# A Nanobody Against a Transcriptional Regulator from Gammaproteobacteria

The target was a transcriptional regulator from Gammaproteobacteria.

Target sequence: MRAPAIYSPKQLANHLKLIRQKHALTQSELAAKVGIKQATISNFENNPDKSTLKTFFKLVQALELSLVLYEKNDIVDDVGNSKQKRSDW

Starting nanobody, numbered sequentially rather than by an antibody scheme: EVQLVESGGGLVQAGGSLGLSCSASGLISSIKSTGWYRQAPGKQREFVARITRSGLTFYADTVKGRFTISRDNAKNTVYLQMNSLKPEDTAVYYCSSRITVDGEYWGQGTLVTVSS

In silico complex, binder last:
Amino acid sequence: MRAPAIYSPKQLANHLKLIRQKHALTQSELAAKVGIKQATISNFENNPDKSTLKTFFKLVQALELSLVLYEKNDIVDDVGNSKQKRSDW
Amino acid sequence: EVQLVESGGGLVQAGGSLGLSCSASGLISSIKSTGWYRQAPGKQREFVARITRSGLTFYADTVKGRFTISRDNAKNTVYLQMNSLKPEDTAVYYCSSRITVDGEYWGQGTLVTVSS
Repeated sequence: MRAPAIYSPKQLANHLKLIRQKHALTQSELAAKVGIKQATISNFENNPDKSTLKTFFKLVQALELSLVLYEKNDIVDDVGNSKQKRSDW
Repeated sequence: EVQLVESGGGLVQAGGSLGLSCSASGLISSIKSTGWYRQAPGKQREFVARITRSGLTFYADTVKGRFTISRDNAKNTVYLQMNSLKPEDTAVYYCSSRITVDGEYWGQGTLVTVSS
């Protein structure tokens, strides 16, 4: 079963909040580990469109997560499916 | 439904070391993280360290580099190793286990006195 796909900053923030809550951690404890203010984590969780990638990756580090990006349609297309080729191949 | 018992407190000279233990019993499978707090006379209780079920560790700035939290899953025990102790570390140390962010169980505390 695949991990849920994330399509927006709001979905990303909600997912990271759930992981923090799964570990029964407060925002302050998480913030202290990576040297940022509790308010920075609160803003990430509640209003992620005003947060930075730097803050996001600090949370990834603190929670020991990995980021993996998949192309949605290329996973479905096997090696043998070459319906379309660009001229710059 | 979770009971916590601290041990290891006592009197130690400044610069010395002391290890605290927190043994858990009851519904221990529901515990998500366990931490240590301390309260000095006339002061508010403050966070010291926390370890999650998966082994993530978190520390207050005042103890980073001097204190180490660890867990022995076979013994259902969380440890706090305190090195380079200062008189300011004198406090009653409390163990706390969380089921949720807002659901905590507490031990009765163990006194640590650091003399100069």

All structures and binding outcomes here were computed predictions about the interface, and none was checked by experiment.

## 1. Variant Y59S

Replacing Tyr59 in the binder's CDR2 with serine was predicted to be helpful, and the variant became the parent sequence. Both side chains only grazed target Ala32, and the neighbouring binder residue Phe58 stopped packing against target Glu29. Since no contact was gained, the contacts did not explain the improvement.

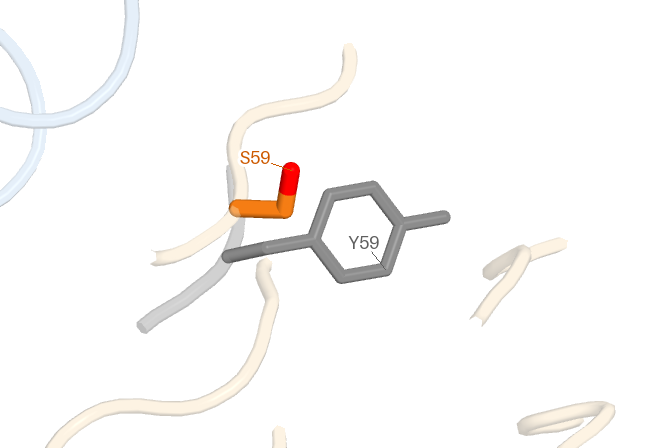
The Y59S replacement, with the old side chain in gray and the new in orange; target residues, blue in other close-ups, were too distant to draw. Dashes in these pictures mark polar contacts in a single prediction; the description keeps to bonds found in a majority of the models.

## 2. Variant L56A

The predicted effect of L56A, also in CDR2, was negative, and leucine was kept. Leu56 had rested against target His23, Leu63 and Glu64, whereas alanine reached only Glu64. Binder Val101 gained a contact with target Thr26, but this apparently did not make up for losing a branched nonpolar side chain long enough to span His23 and Leu63.

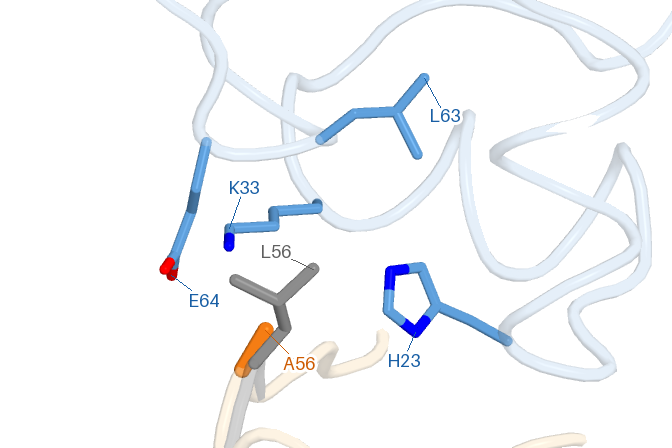
L56A beside target His23, Lys33, Leu63 and Glu64.

## 3. Variant T52I+F58D+T100Y

This set of CDR2 and CDR3 replacements was predicted to be very harmful and was discarded. In the parent sequence, Thr52 lay against target His23 and Leu25, Phe58 against Leu25, Leu30 and Lys33, and Thr100 just brushed Ala24. The variant could not be placed reliably on the target. Putting a charged aspartate against leucines was a plausible cause, although its effect could not be separated from the others.

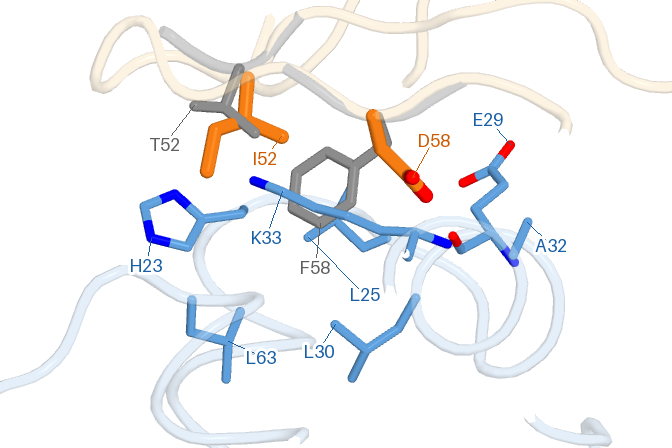
F58D and T52I overlaid on the parent's pose, near target residues including His23, Leu25, Leu30 and Lys33.

## 4. Variant T57I

T57I in CDR2 was predicted to be harmless, but it offered no gain and was not adopted. Position 57 formed a hydrogen bond to target Lys33 both before and after. That bond came from the binder's backbone, which probably explained why a polar side chain could be exchanged for a nonpolar one.

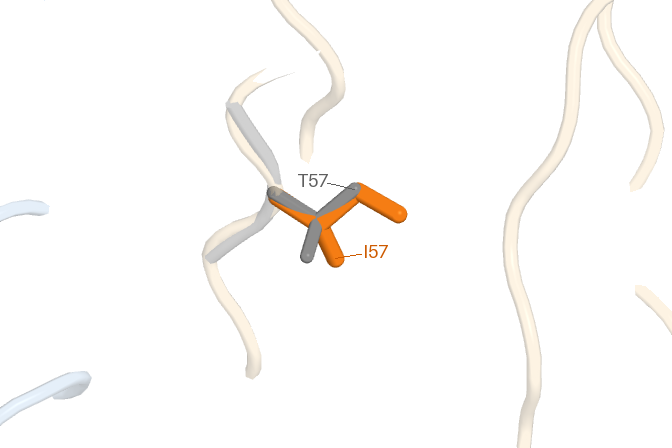
The T57I site, with no target residue near enough to draw.

## 5. Variant S33R+T52M+T100P

With a replacement in each CDR, this variant had a strongly negative predicted effect, and the parent sequence stood. Binder Ser33 had hydrogen-bonded to the backbone of target His23 and Ala24, with Thr52 packed beside His23 and Leu25. No dependable complex emerged for the variant. Arginine and methionine may have crowded this close approach, or proline may have distorted CDR3.

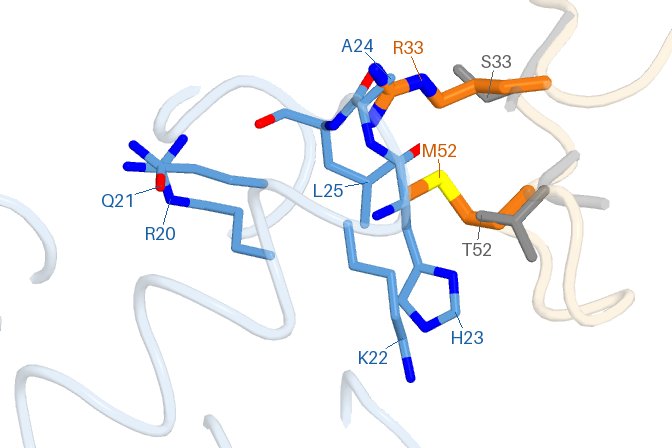
S33R and T52M superimposed on the parent's pose, with target Arg20 through Leu25.

## 6. Variant R98S

Exchanging Arg98 in CDR3 for serine was predicted to be severely harmful, so arginine stayed. It had formed a salt bridge with target Glu29, packed against Ala24 and hydrogen-bonded to the Ala24 backbone. With serine, the model found no convincing binding arrangement. A short, uncharged side chain presumably could neither span these sites nor pair with the carboxylate.

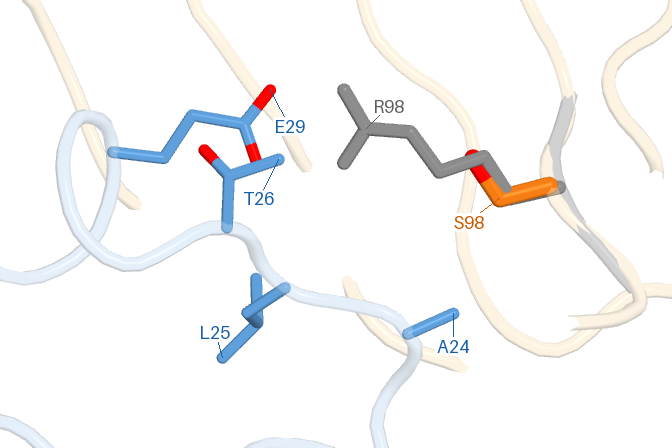
R98S laid onto the parent's pose, with target Ala24, Leu25, Thr26 and Glu29.

## 7. Variant S33P+T57R+F58W

The predicted effect of these CDR1 and CDR2 replacements was strongly negative, and none was retained. The variant's position on the target was too uncertain to assign contacts. Proline lacked the hydroxyl that Ser33 had offered to the target backbone, tryptophan may have overfilled the Phe58 site, and arginine brought positive charge near target Lys33. Any of these could have contributed.

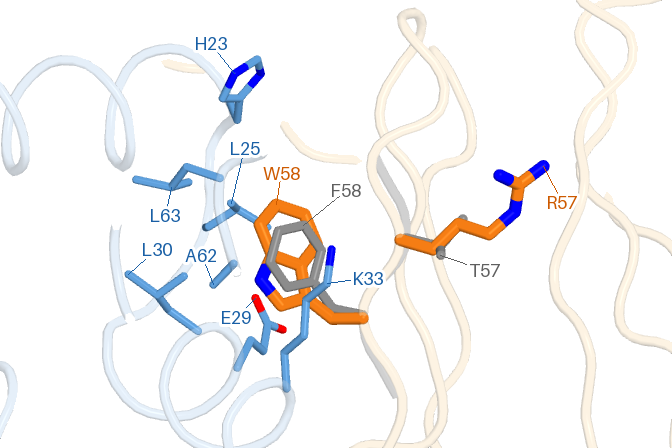
F58W and T57R overlaid on the parent's pose, near target residues including Leu25, Leu30, Lys33 and Leu63.

## 8. Variant I28T+S30L+G103N

Together, I28T and S30L in CDR1 and G103N in CDR3 were predicted to be helpful, and they joined Y59S in the parent sequence. None of these positions held a persistent contact with the target before or after. An indirect effect on loop shape was possible, but the contacts gave no explanation, and no single replacement could be credited.

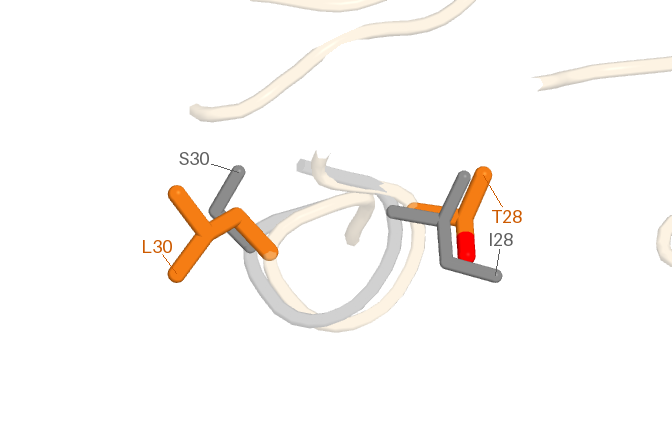
I28T and S30L, with no target residue close enough to show.

## 9. Variant I99V

Shortening Ile99 in CDR3 to valine had a neutral predicted effect, and the parent sequence was unchanged. Either residue made only glancing contact with target Ala24, so the missing carbon probably mattered little. Elsewhere, binder Lys32 gained packing against target His23, while binder Lys64 lost its packing against target Lys33.

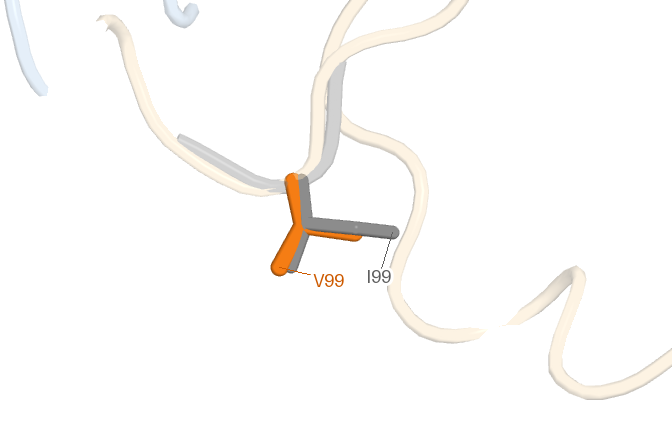
The I99V site, without any target residue in drawing range.

## 10. Variant S54M+F58L+R98A

This combination in CDR2 and CDR3 was predicted to be harmful and was set aside. Met54 packed against target His23, which serine had only skimmed, and Leu58 kept the contacts of phenylalanine with target Leu25, Leu30 and Lys33. Ala98, however, lost the salt bridge to target Glu29 and the hydrogen bond to Ala24, which it now scarcely reached. Binder Val101 also gained contact with target Leu25, while binder Leu56 lost His23. Given the R98S result, removing arginine was the likeliest cause, though the contacts did not show why the penalty was smaller here.

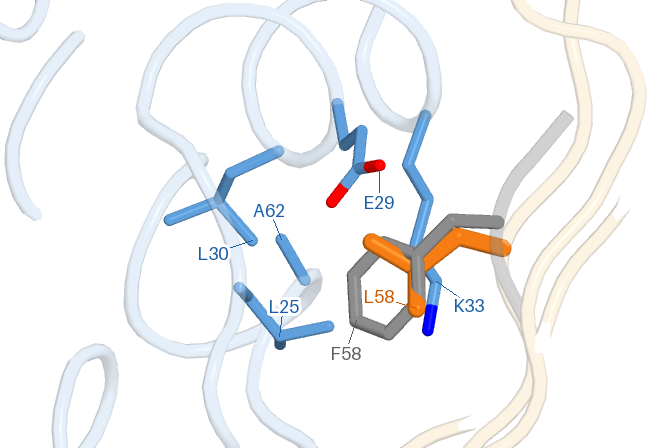
F58L among target Leu25, Glu29, Leu30, Lys33 and Ala62.

## 11. Variant D102E

D102E in CDR3 was predicted to make no appreciable difference and was not carried forward. Neither aspartate nor glutamate engaged the target in a lasting way. Lengthening the side chain while preserving its charge apparently left the interface undisturbed.

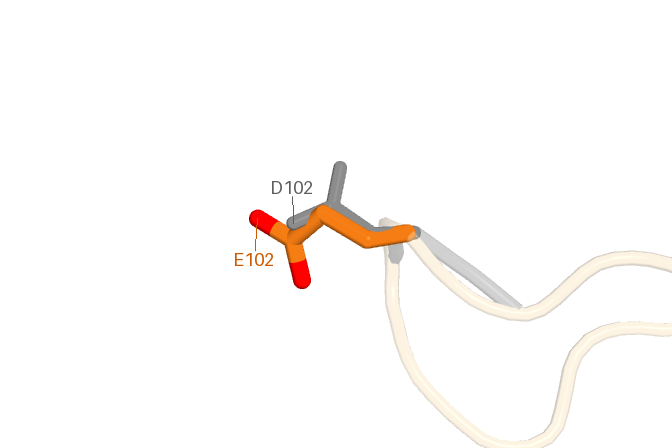
The D102E site, too far from the target for any of its residues to appear.

## 12. Variant S33N+R50Y+F58Y

A large negative effect was predicted for these CDR1 and CDR2 replacements, and they were dropped. No trustworthy bound structure was obtained. Binder Arg50 had packed against target Leu25 and formed a salt bridge with Glu29, a charge pairing that tyrosine could not supply. Asparagine also enlarged position 33 next to the target backbone, and Tyr58 added a hydroxyl near the target's leucines, so the cause remained unresolved.

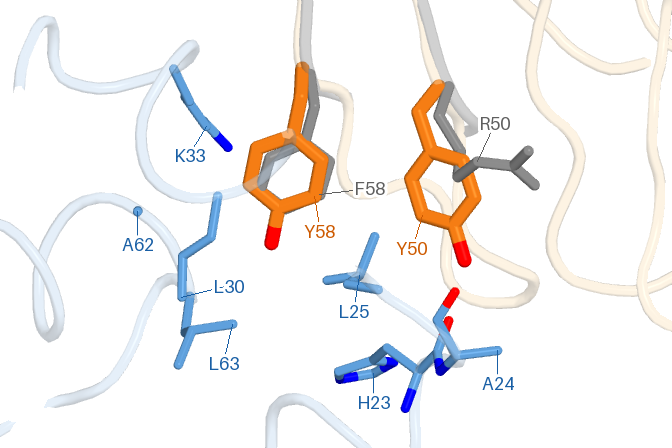
F58Y and R50Y superimposed on the parent's pose, near target residues including His23, Leu25, Leu30 and Lys33.

## 13. Variant R50L+S54M+V101A

These replacements in CDR2 and CDR3 were predicted to be very harmful, leaving the parent sequence in place. Leu50 still packed against target Leu25 but had no salt bridge to Glu29. Met54 again lay against target His23, while Ala101 gave up valine's packing against target Gln21 and Ala24 and only brushed Ala24 and Leu25. Binder Ser33 also lost its hydrogen bond to the His23 backbone. The missing charge pair and weaker peripheral packing may both have mattered.

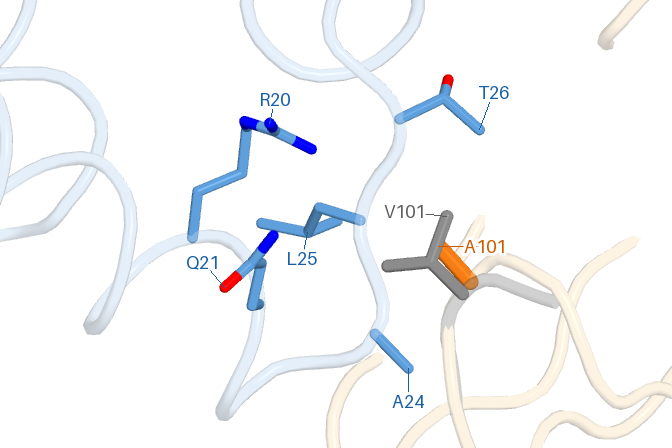
V101A beside target Arg20, Gln21, Ala24, Leu25 and Thr26.

## 14. Variant R53K

Lysine in place of Arg53 in CDR2 was predicted to be harmless, with no advantage, and was not kept. Neither side chain maintained contact with the target. Although it sat next to the interface residue Thr52, this binder position seemed to have no particular need for arginine.

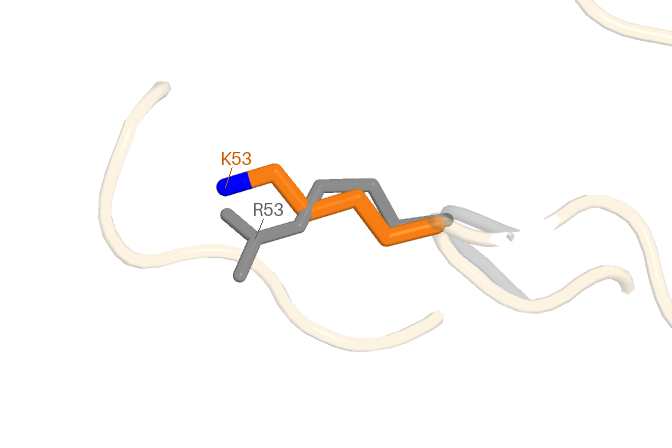
The R53K site, with no target residue near enough to include.

## 15. Variant R98K

The predicted effect of R98K in CDR3 was strongly negative, and arginine was retained. Lysine preserved the salt bridge with target Glu29 and the packing against Ala24, but not the hydrogen bond to the Ala24 backbone. Binder Val101 gained contact with target Leu25, and framework Phe47 lost contact with target Ala32.

Positive charge alone therefore appeared insufficient. Arginine's broad guanidinium group can donate hydrogen bonds in several directions, and it probably tied the carboxylate and backbone together here. That reading also fitted the poor predictions for the variants carrying Ser98 or Ala98.

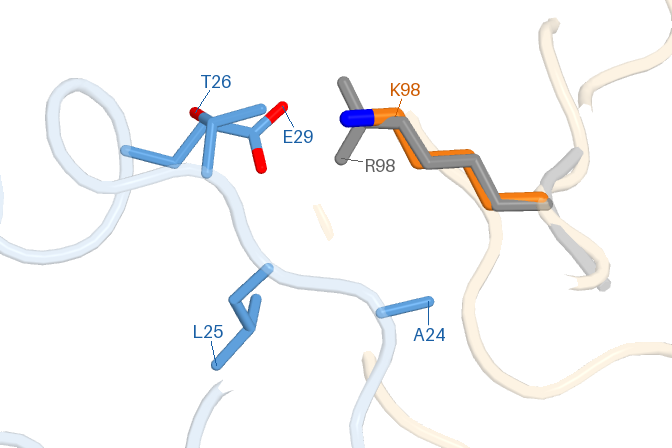
R98K beside target Ala24, Leu25, Thr26 and Glu29.

## 16. Variant S54A

S54A in CDR2 was predicted to be neutral, and serine remained in the parent sequence. Both residues made only marginal contact with target His23. Unlike binder Ser33, this serine formed no hydrogen bond to the target, which probably made its hydroxyl dispensable.

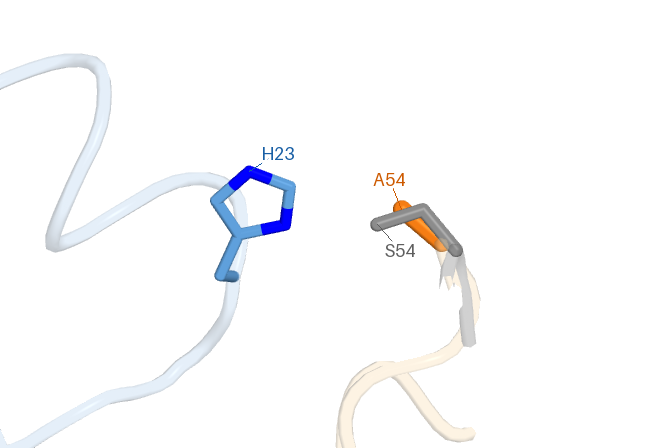
S54A next to target His23.

## 17. Variant K32H

Replacing Lys32 in CDR1 with histidine was predicted to be neither helpful nor harmful, so lysine stayed. It had packed against target Ala24, whereas histidine lightly touched Lys22, His23 and Ala24. The lysine's packing thus seemed either minor or readily replaced.

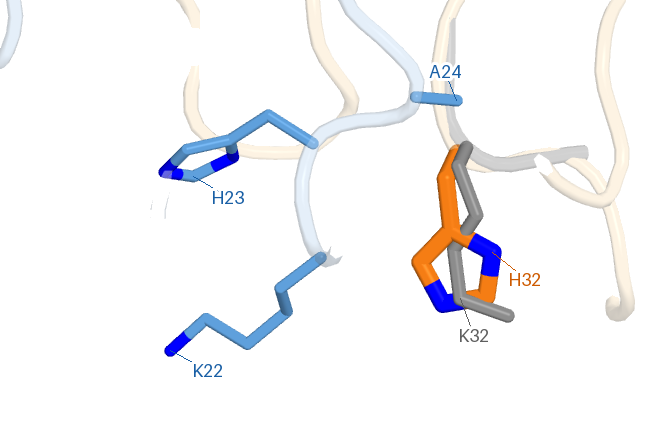
K32H near target Lys22, His23 and Ala24.

## 18. Variant R50N

R50N in CDR2 was predicted to be highly harmful and was rejected. Asparagine still touched target Glu29, but both the salt bridge and the packing against target Leu25 disappeared. Arginine probably suited this site by combining a long aliphatic stem with a charged tip. The variants carrying Tyr50 or Leu50 agreed with that view, although they included other replacements.

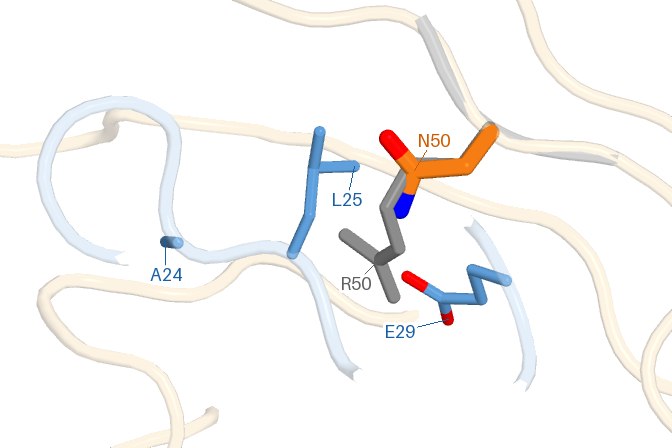
R50N beside target Ala24, Leu25 and Glu29.

## The final design

The best design was I28T+S30L+Y59S+G103N, reached in variant 8. Its predicted binding was far better than that of the starting nanobody, and its interface was modelled with moderate confidence. None of the retained replacements made substantial contact with the target, so their benefit was presumably indirect.

Final sequence: EVQLVESGGGLVQAGGSLGLSCSASGLTSLIKSTGWYRQAPGKQREFVARITRSGLTFSADTVKGRFTISRDNAKNTVYLQMNSLKPEDTAVYYCSSRITVDNEYWGQGTLVTVSS

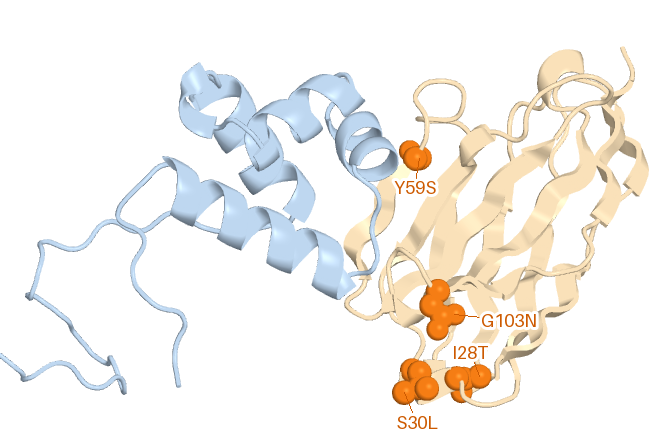
The whole final complex, with the target in pale blue, the binder in pale orange and the side chains that differed from the start as orange spheres.

## What the predictions favored for this target

The predictions favored arginine at binder positions 50 and 98, both paired with target Glu29, which also accepted a hydrogen bond from framework Tyr37. Arg50 additionally covered target Leu25, and Arg98 bonded to the Ala24 backbone. Every variant lacking either arginine fared worse, even when lysine preserved the charge at 98.

Beside this polar centre, the favored binder had a sizeable nonpolar side chain at 56, where leucine reached target His23 and Leu63, and phenylalanine at 58 against target Leu25, Leu30 and Lys33. It kept small Ser33 and Thr52 close to target His23 through Leu25, and Val101 against Gln21 and Ala24. Support for the choices at 33, 52, 58 and 101 was weaker, because they changed only in combinations.

The changes to avoid were replacing either arginine, trimming Leu56 and, less certainly, adding bulk at 33 or 52 or charge at 58. Binder positions 32, 53, 54, 57, 99 and 102 tolerated the single replacements tried, and the predicted gains came from changing residues outside the main contacts while leaving the central side chains in place.